Editing a minibinder against a DUF1934 protein

We start with an 82-residue minibinder that rests three of its strands and a loop against our target, a DUF1934 domain-containing protein from Bacillota. Nothing here has been measured at the bench: the structures and all the binding outcomes are computational predictions.

Here is the target: MLMISGESMKKHVTLKQTHLGTKQKNILFKGYLELLPEQDNISFHYIESDQTTVVEVRAEQDSFYLKRSGEMITELCFRENEKTRGTIRSEYGTIELTLFTHKYIQKDNIIAVEYDVMVNGEVSDSFRFLCTMKEAMA

And here is the starting binder: HDAKYKKAVVVKLPKGSEGFNISGWFSRPKDPDIAVEVELLRKENKVKVTVFSKKSGIEVKVKVFLLSGIIAKSTVATVNIN

Structure prediction before any mutation:
């Protein structure tokens, strides 16, 4: 049997986003996922409740990547204290986003990204993306 | 814009898009004689799409994109200018 570094670690994962201005919270995913660690990186994917939209996550030491593939394809990159670009692709065209990340934390069983979405050089919305992971049964 | 024709429609936001903001839109056909304005009617949970045109007898479809964090949704408004 070929065994690869990062052999599955099943954890209970809760992903949510919080709109920092309104305090509105959305649970993006809650359930068991297989996490693929590679050195200091963590990768995983999940399917949303619609059973067709796939979200792929790659958390690196200095960068957090998320790709959401459904009717539209959303690609986001976050780096602490940097402006980065994001895209939303559709058959009608591609929307470009500007993001500014205030904080990126990967510590213990938590991944957190706090960021602004910017429009015309000004902050439009601010969010916290939070991923909490728990060991499954001991 | 010096349009001869102007028409607006109001459409419901997609399910689950309360609190989302407009992140952009595209219209078809792509035509320099057509201009589009999009307004979020937040209290009504709807989007108003206004089409300005130098032409009549056309159908304009406007796909409006809404975003909340990592979640993008869209809706399509169809505007017929007689």

On the binder's second strand, Asn21 hydrogen-bonds to target Asp125, Phe26 lies along the target's stretch from Tyr92 to Ile95, and Arg28 hydrogen-bonds to the backbone of target Glu91. On the fifth strand, Lys63 forms a salt bridge with target Glu71, while Phe65 and Leu67 meet a largely hydrophobic surface that includes target Met72, Ile88, Ile95 and Leu97. Binder Ser68 and Ile70 both hydrogen-bond to target Gln17, and the sixth strand runs past target Arg68 and Met72.

Each candidate is made from the best design so far, which we call the baseline, and is compared with it. Edits always name binder residues.

1. If Phe26Tyr is made, binding will probably be compromised. On the second strand, Phe26 covers target Tyr92, Gly93, Thr94 and Ile95, whereas tyrosine only grazes Tyr92. Further off, binder Ile71 loses touch with target Arg68. Tyrosine adds just a hydroxyl, so I infer that this site has little room for a polar extension of the ring. We keep the phenylalanine.

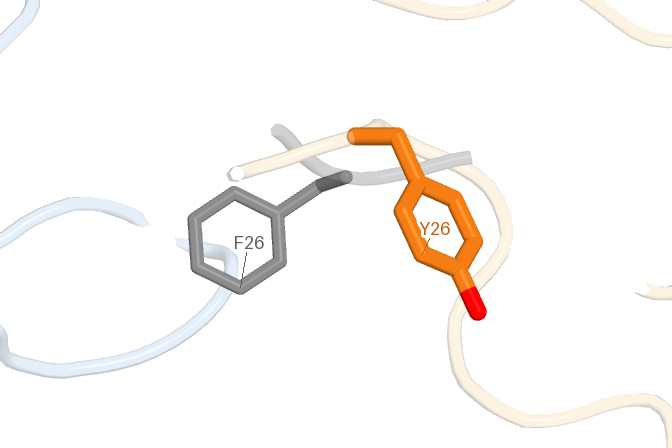
Phe26Tyr, with the old binder laid onto the new pose and no target residue near enough to draw; in the close-ups, old side chains are gray, new ones orange and target residues blue. In every panel, a dashed line is a polar contact in that particular model; the text follows the consensus of the predictions, so the two can differ.

2. Engagement of the target by the Lys61Phe/Ile71Val variant is predicted to wane sharply. In the baseline, Lys61 on the fifth strand just brushes target Tyr92, and Ile71 on the sixth rests against target Leu28 and Arg68. The model cannot place the variant reliably, so we have no new contacts to read. Removing a charge or shortening a packing side chain could each matter, and we drop both edits.

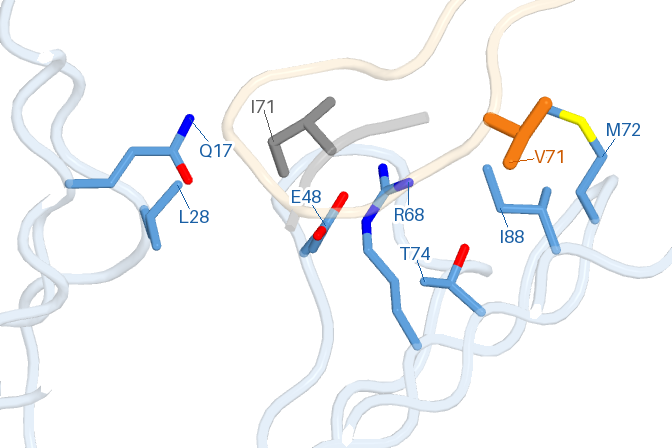
Ile71Val, laid onto the earlier design's pose, with target Gln17, Leu28, Glu48 and Arg68 among the residues drawn.

3. In the event of Ile70Phe/Ser74Glu, affinity will probably fall a long way. In the loop, phenylalanine keeps the isoleucine's contacts with target Leu28, Leu66 and Leu76 and reaches Phe129, but the backbone hydrogen bond to Gln17 goes. Glu74 still touches target Met72, yet brings its negative charge close to target Glu71, whose salt bridge with binder Lys63 disappears. A displaced loop and charge repulsion are both plausible causes. Neither edit stays.

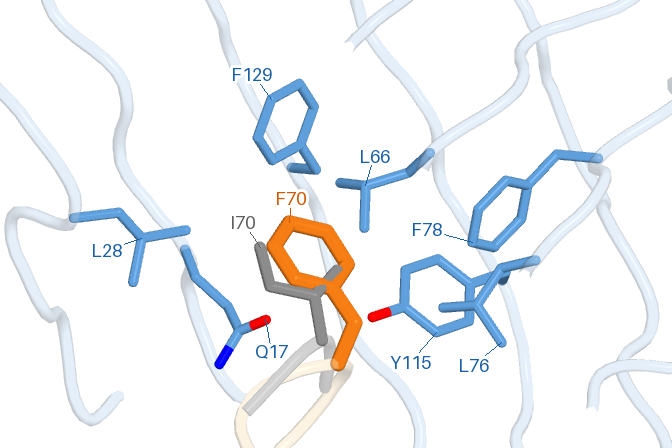
Ile70Phe among target Gln17, Leu28, Leu66, Leu76 and Phe129.

4. With Phe26Trp/Gly69Ser, the modelled complex seems far more loosely bound. No trustworthy pose emerges, so contacts cannot explain the result. Tryptophan may be too large for the place Phe26 holds beside target Tyr92 to Ile95. Or the loop may need the backbone freedom of Gly69, which only skims target Gln17, Tyr115 and Phe127. The baseline stands.

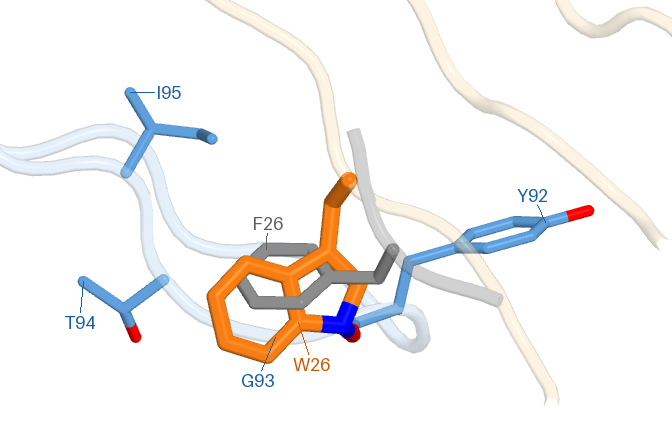
Phe26Trp beside target Tyr92, Gly93, Thr94 and Ile95.

5. Glu18Arg/Arg28Met is a predicted loss for binding. Binder position 18, in a loop, hardly meets target Gln24 with either charge. Methionine at 28 still leans on target Tyr92 but cannot make arginine's hydrogen bond to the backbone of Glu91. That bond is the visible difference, though we cannot separate its effect from the charge reversal at 18. We discard the pair.

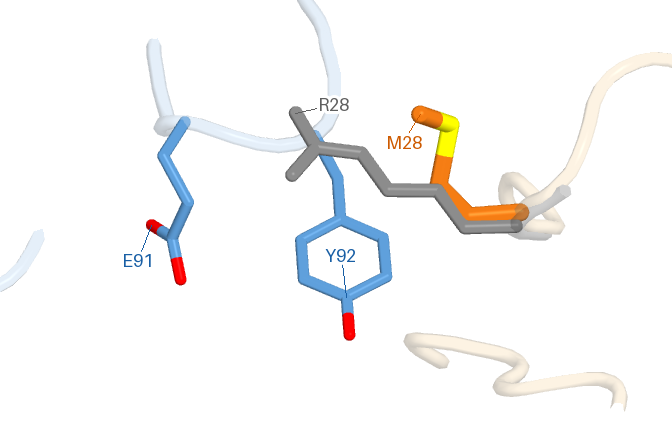
Arg28Met next to target Glu91 and Tyr92.

6. With Asn21Phe/Ser68Tyr, predicted binding comes out weaker than for the baseline. Phenylalanine gives up the hydrogen bond from Asn21 to target Asp125 and makes only glancing contact there. Tyr68 keeps the backbone bond to target Gln17 and trades serine's additional bond for packing against target His19 and Phe127. The new aromatic surface may not repay the lost polar contacts, and we leave both edits behind.

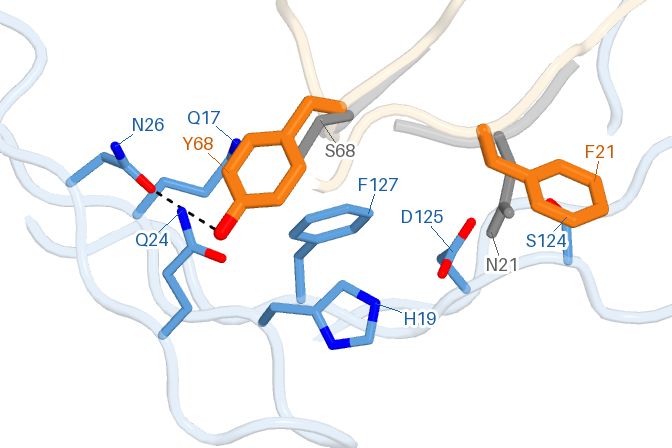
Ser68Tyr and Asn21Phe, with target Gln17, His19, Ser124, Asp125 and Phe127.

7. If Ile70Leu is made, binding will probably be badly compromised. Notice that only the branching of the side chain changes. Leucine keeps the backbone bond to target Gln17 and the contacts with Leu28 and Leu66, but exchanges Leu76 for Phe78 and Phe129. Next door, binder Ile71 comes off target Arg68. The contacts hardly account for so large an effect, though they suggest that shape matters in this hydrophobic pocket. Isoleucine remains.

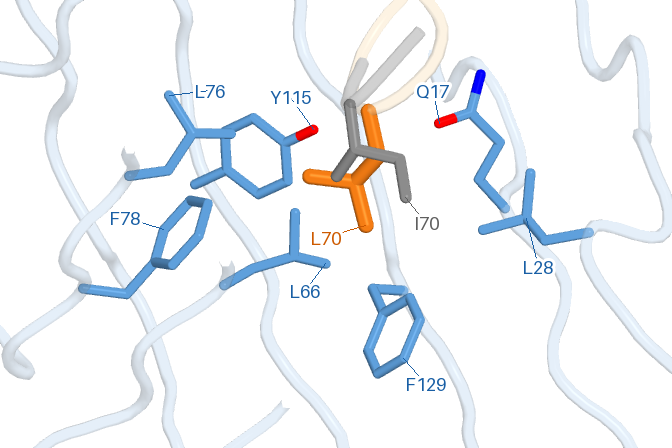
Ile70Leu among target Leu28, Leu66, Leu76, Phe78 and Phe129.

8. Engagement by the Phe26Leu/Leu67Phe variant is predicted to intensify greatly. Leu26 covers the same stretch as before, target Tyr92 to Ile95, so that site does not require a ring. On the fifth strand, Leu67 touches target Leu97, and phenylalanine extends this to Leu76 and Val117. Binder Lys63 also settles against target Ser90 and Glu91. Fuller hydrophobic packing is a reasonable explanation, but neither edit is tested alone. Together they give us a new baseline.

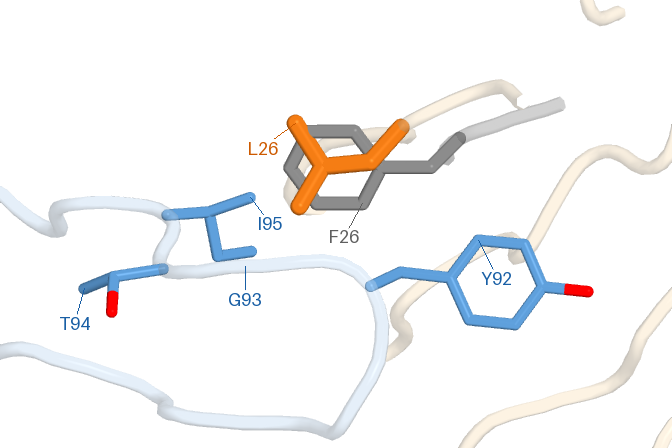
Phe26Leu along target Tyr92, Gly93, Thr94 and Ile95.

9. In the event of Val76Met, affinity will probably decrease. This sixth-strand position rests on target Tyr92 with either side chain, so the contacts offer no explanation. Valine generally suits a strand well, and a longer, more flexible methionine may add a cost without finding a new partner. We keep the valine.

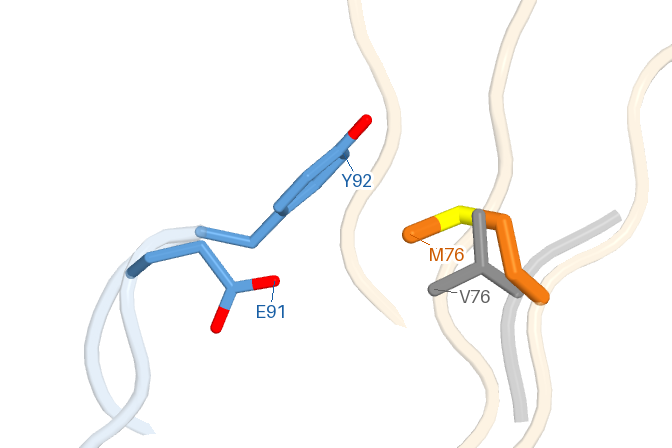
Val76Met near target Glu91 and Tyr92.

10. With Phe65Ile, the modelled complex seems more tightly bound. Isoleucine lets go of target Ser90 but holds the hydrophobic partners, Met72, Ile88 and Ile95. Meanwhile binder Phe67 gains target Ile88, and binder Asn21 gains a hydrogen bond to the backbone of target Ser124. My reading is that a smaller, strand-friendly side chain lets its neighbours seat better. This single edit joins the baseline.

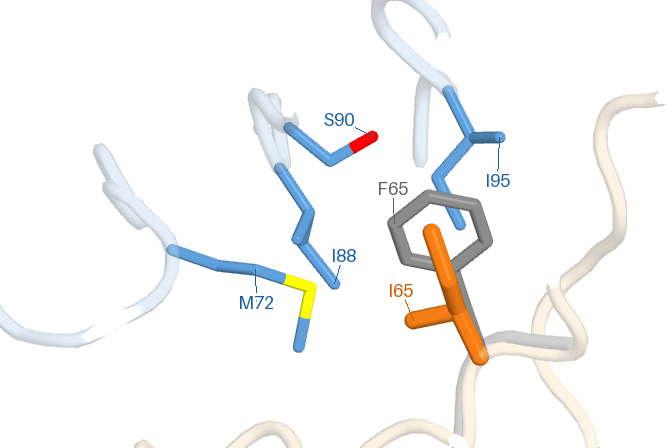
Phe65Ile against target Met72, Ile88, Ser90 and Ile95.

11. Leu26Tyr/Ile70Thr is a large predicted loss for binding. Tyr26 touches target Tyr92 and Gly93 but misses Thr94 and Ile95, echoing our first candidate. Thr70 preserves the backbone bond to target Gln17 while losing target Leu28 and Arg68, and it puts a hydroxyl among leucines. Both sites lose packing, which could explain the result, and neither edit goes forward.

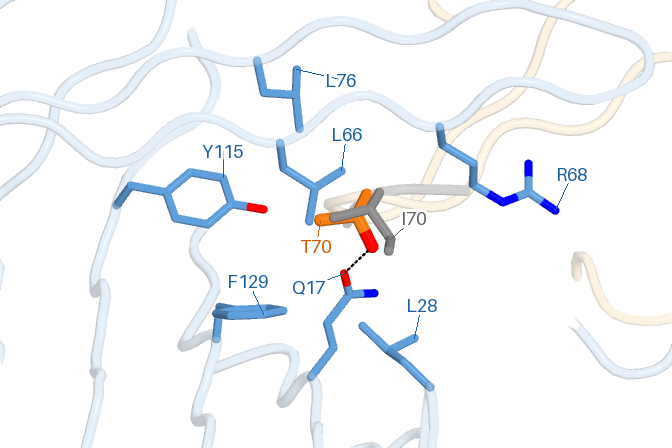
Ile70Thr with target Gln17, Leu28, Leu66, Arg68 and Leu76.

12. With Lys61Gln/Ser74Thr, predicted binding comes out weaker than for the baseline. By now Lys61 lies against target Tyr92, and glutamine keeps that contact and adds a hydrogen bond to it. Threonine meets target Met72 just as serine does. The one visible loss is the bond from binder Asn21 to target Ser124, so the local contacts leave this unexplained. An added hydrogen bond is no guarantee, and we drop the pair.

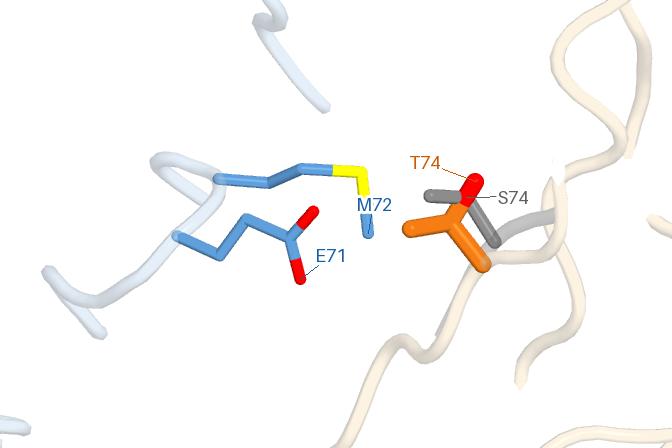
Ser74Thr beside target Glu71 and Met72.

13. If Lys63Trp/Lys73Leu is made, binding will probably be severely compromised. In this baseline, Lys63 packs against target Ser90 and Tyr92 and forms a salt bridge with Glu91. Tryptophan retains only Tyr92. Binder Arg28 also loses its bond to Glu91, and binder Leu26 slips off target Thr94. Position 73 scarcely meets target Met72 either way, so I suspect the bulky, uncharged ring at 63, although it is not isolated. Both lysines stay.

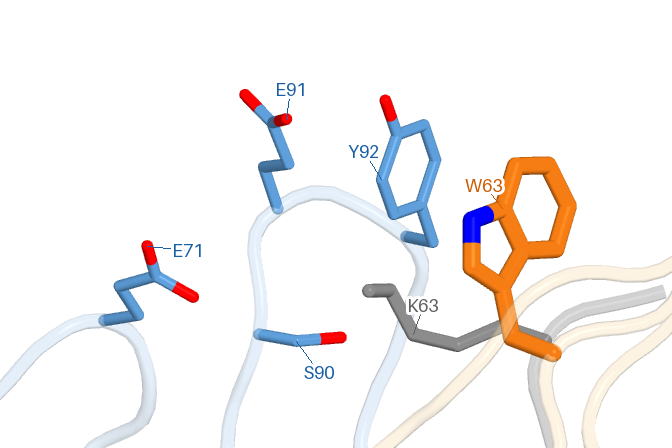
Lys63Trp with target Glu71, Ser90, Glu91 and Tyr92.

14. Engagement by the Ser23Val/Phe67Met variant is predicted to intensify. On the second strand, serine merely brushes the hydrophobic surface, whereas valine packs against target Leu97 and Val119. Methionine keeps target Leu76, Ile88 and Leu97 but gives up Thr74 and Val117. Binder Ile70 gains target Phe129, and binder Ile71 gains target Leu28. Valine and a flexible methionine may share the space around Leu97 well, though we cannot divide the credit. The pair enters the baseline.

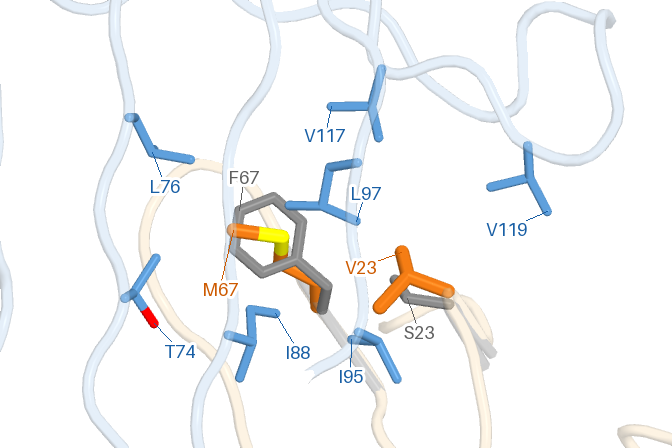
Phe67Met and Ser23Val, with target Leu76, Ile88, Leu97, Val117 and Val119.

15. In the event of Gly69Leu, affinity will probably decrease. Leucine makes more contact than glycine, packing against target Gln17 and Phe127 and forming a backbone hydrogen bond to Tyr115. But look at its neighbours: binder Ser68 loses its backbone bond to Gln17, Ile70 loses target Phe129, and Ile71 loses target Leu28. A side chain here seems to shift the whole loop, so we keep the glycine.

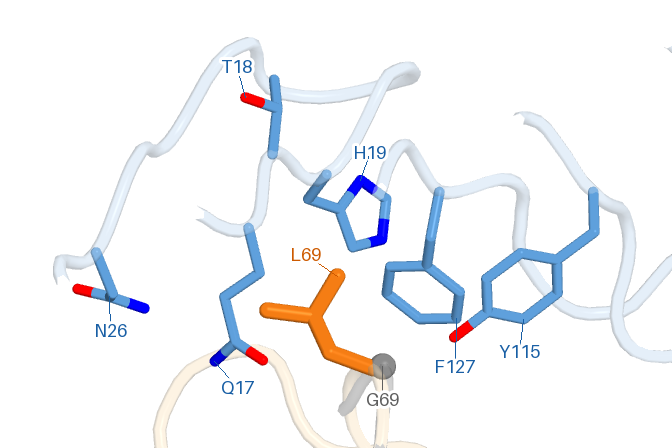
Gly69Leu with target Gln17, His19, Tyr115 and Phe127.

16. With Ile71Phe, the modelled complex seems about as tightly bound as before. The ring keeps target Leu28 and Arg68 and adds Gln17. Binder Ile70 picks up target Arg68 but loses Leu76 and Phe129, and binder Met67 loses target Ile88. Gains and losses may simply cancel. The baseline keeps its isoleucine.

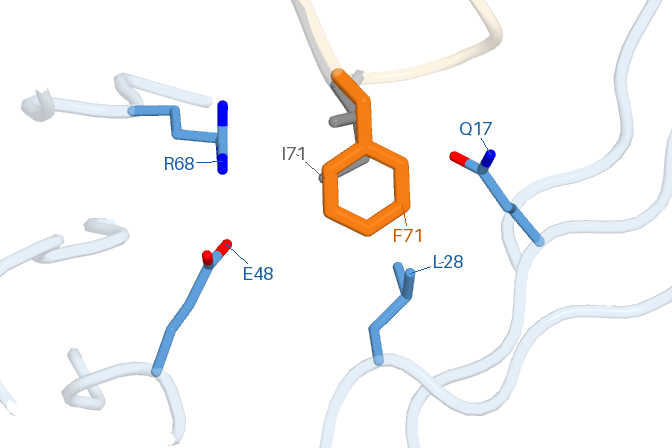
Ile71Phe with target Gln17, Leu28, Glu48 and Arg68.

17. Ile70Arg/Ala72Gln is a predicted loss for binding. Arginine holds the backbone bond to target Gln17 and much of the packing, but loses Leu76 and brings a charge to a hydrophobic pocket. Gln72 keeps alanine's contact with target Ile88 and adds hydrogen bonds to target Arg68 and Thr74, while binder Met67 comes away from Leu76 and Ile88. The new polar contacts apparently fail to offset the lost packing. We take neither edit.

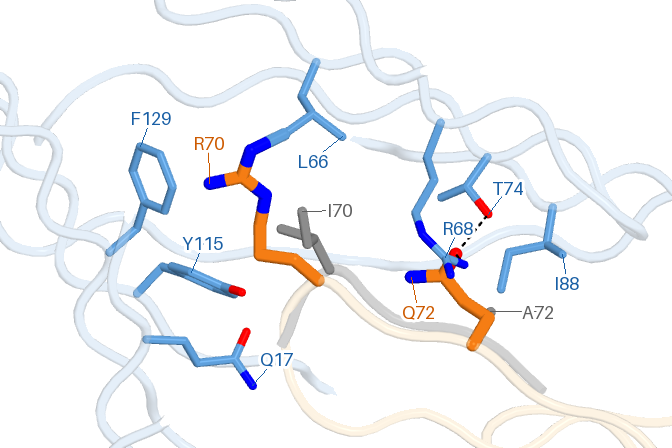
Ile70Arg and Ala72Gln, with target Gln17, Leu66, Arg68, Thr74 and Ile88.

18. With Ser27Asp, predicted binding comes out about equal to the baseline. On the second strand, serine only grazes target Tyr92, and aspartate makes no lasting contact at all. Adjacent side chains on a strand point opposite ways, so this one probably faces away from the surface that binder Leu26 and Arg28 engage. The baseline is unchanged.

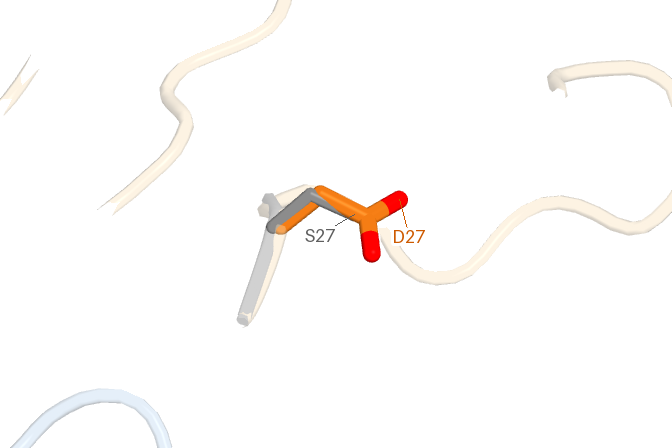
Ser27Asp, with no target residue close enough to draw.

19. If Arg28Glu/Ser68Tyr is made, binding will probably be more or less untouched. Glutamate stays against target Tyr92 but loses the hydrogen bond to the backbone of Glu91. Tyrosine keeps the backbone bond to target Gln17 and again adds His19 and Phe127. The two effects may cancel, or both may be small. Either way, we should be wary of blaming candidate 5 on the loss of Arg28, or candidate 6 on Tyr68. We keep the baseline.

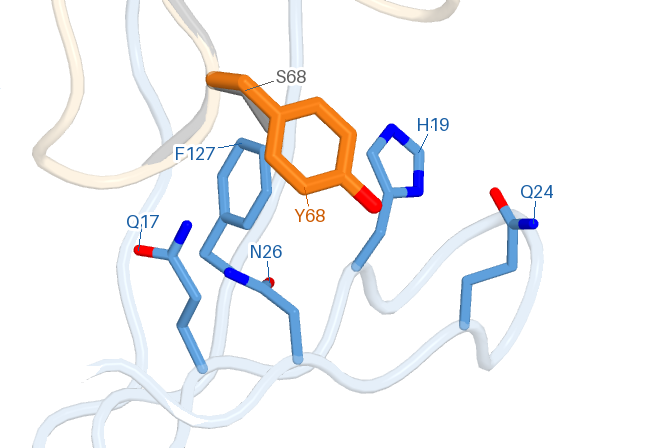
Ser68Tyr with target Gln17, His19 and Phe127.

The best design overall is candidate 14, which differs from the start by Ser23Val/Phe26Leu/Phe65Ile/Leu67Met. It is predicted to bind far better than the starting design, and the model is confident of its interface.

Here is its sequence: HDAKYKKAVVVKLPKGSEGFNIVGWLSRPKDPDIAVEVELLRKENKVKVTVFSKKSGIEVKVKVILMSGIIAKSTVATVNIN

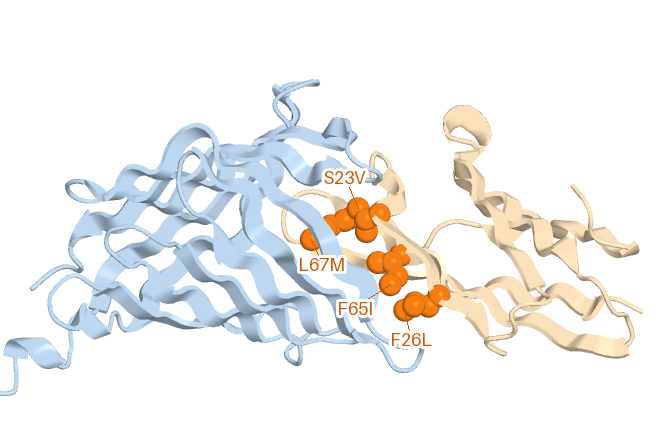
The whole final complex, with the target pale blue, the binder pale orange and the side chains that differ from the start shown as orange spheres.

So what does this target want from a binder? The predictions favor medium-sized hydrophobic side chains across its strands: binder Val23 on target Leu97 and Val119, Leu26 along Tyr92 to Ile95, Ile65 on Met72, Ile88 and Ile95, and Met67 on Leu76, Ile88 and Leu97. Of these edits, only Phe65Ile is tested alone. In the binder's loop, they favor glycine at 69 and isoleucine at 70, which fits against target Leu28, Leu66, Leu76 and Phe129, with the backbone at 68 and 70 bonded to target Gln17.

Around that core, the favored design keeps binder Lys63 paired with target Glu91, Asn21 bonded to target Asp125, and Val76 against target Tyr92, although the evidence for the first two comes from paired edits. Binder positions 27 and 71 show some latitude. The predictions argue against tyrosine at 26, against leucine at 69, and against replacing Ile70, even with leucine. Less directly, they disfavor tryptophan at 26 or 63 and an acidic side chain near target Glu71. Above all, they favor side chains that fill their own site while leaving their neighbours' contacts in place.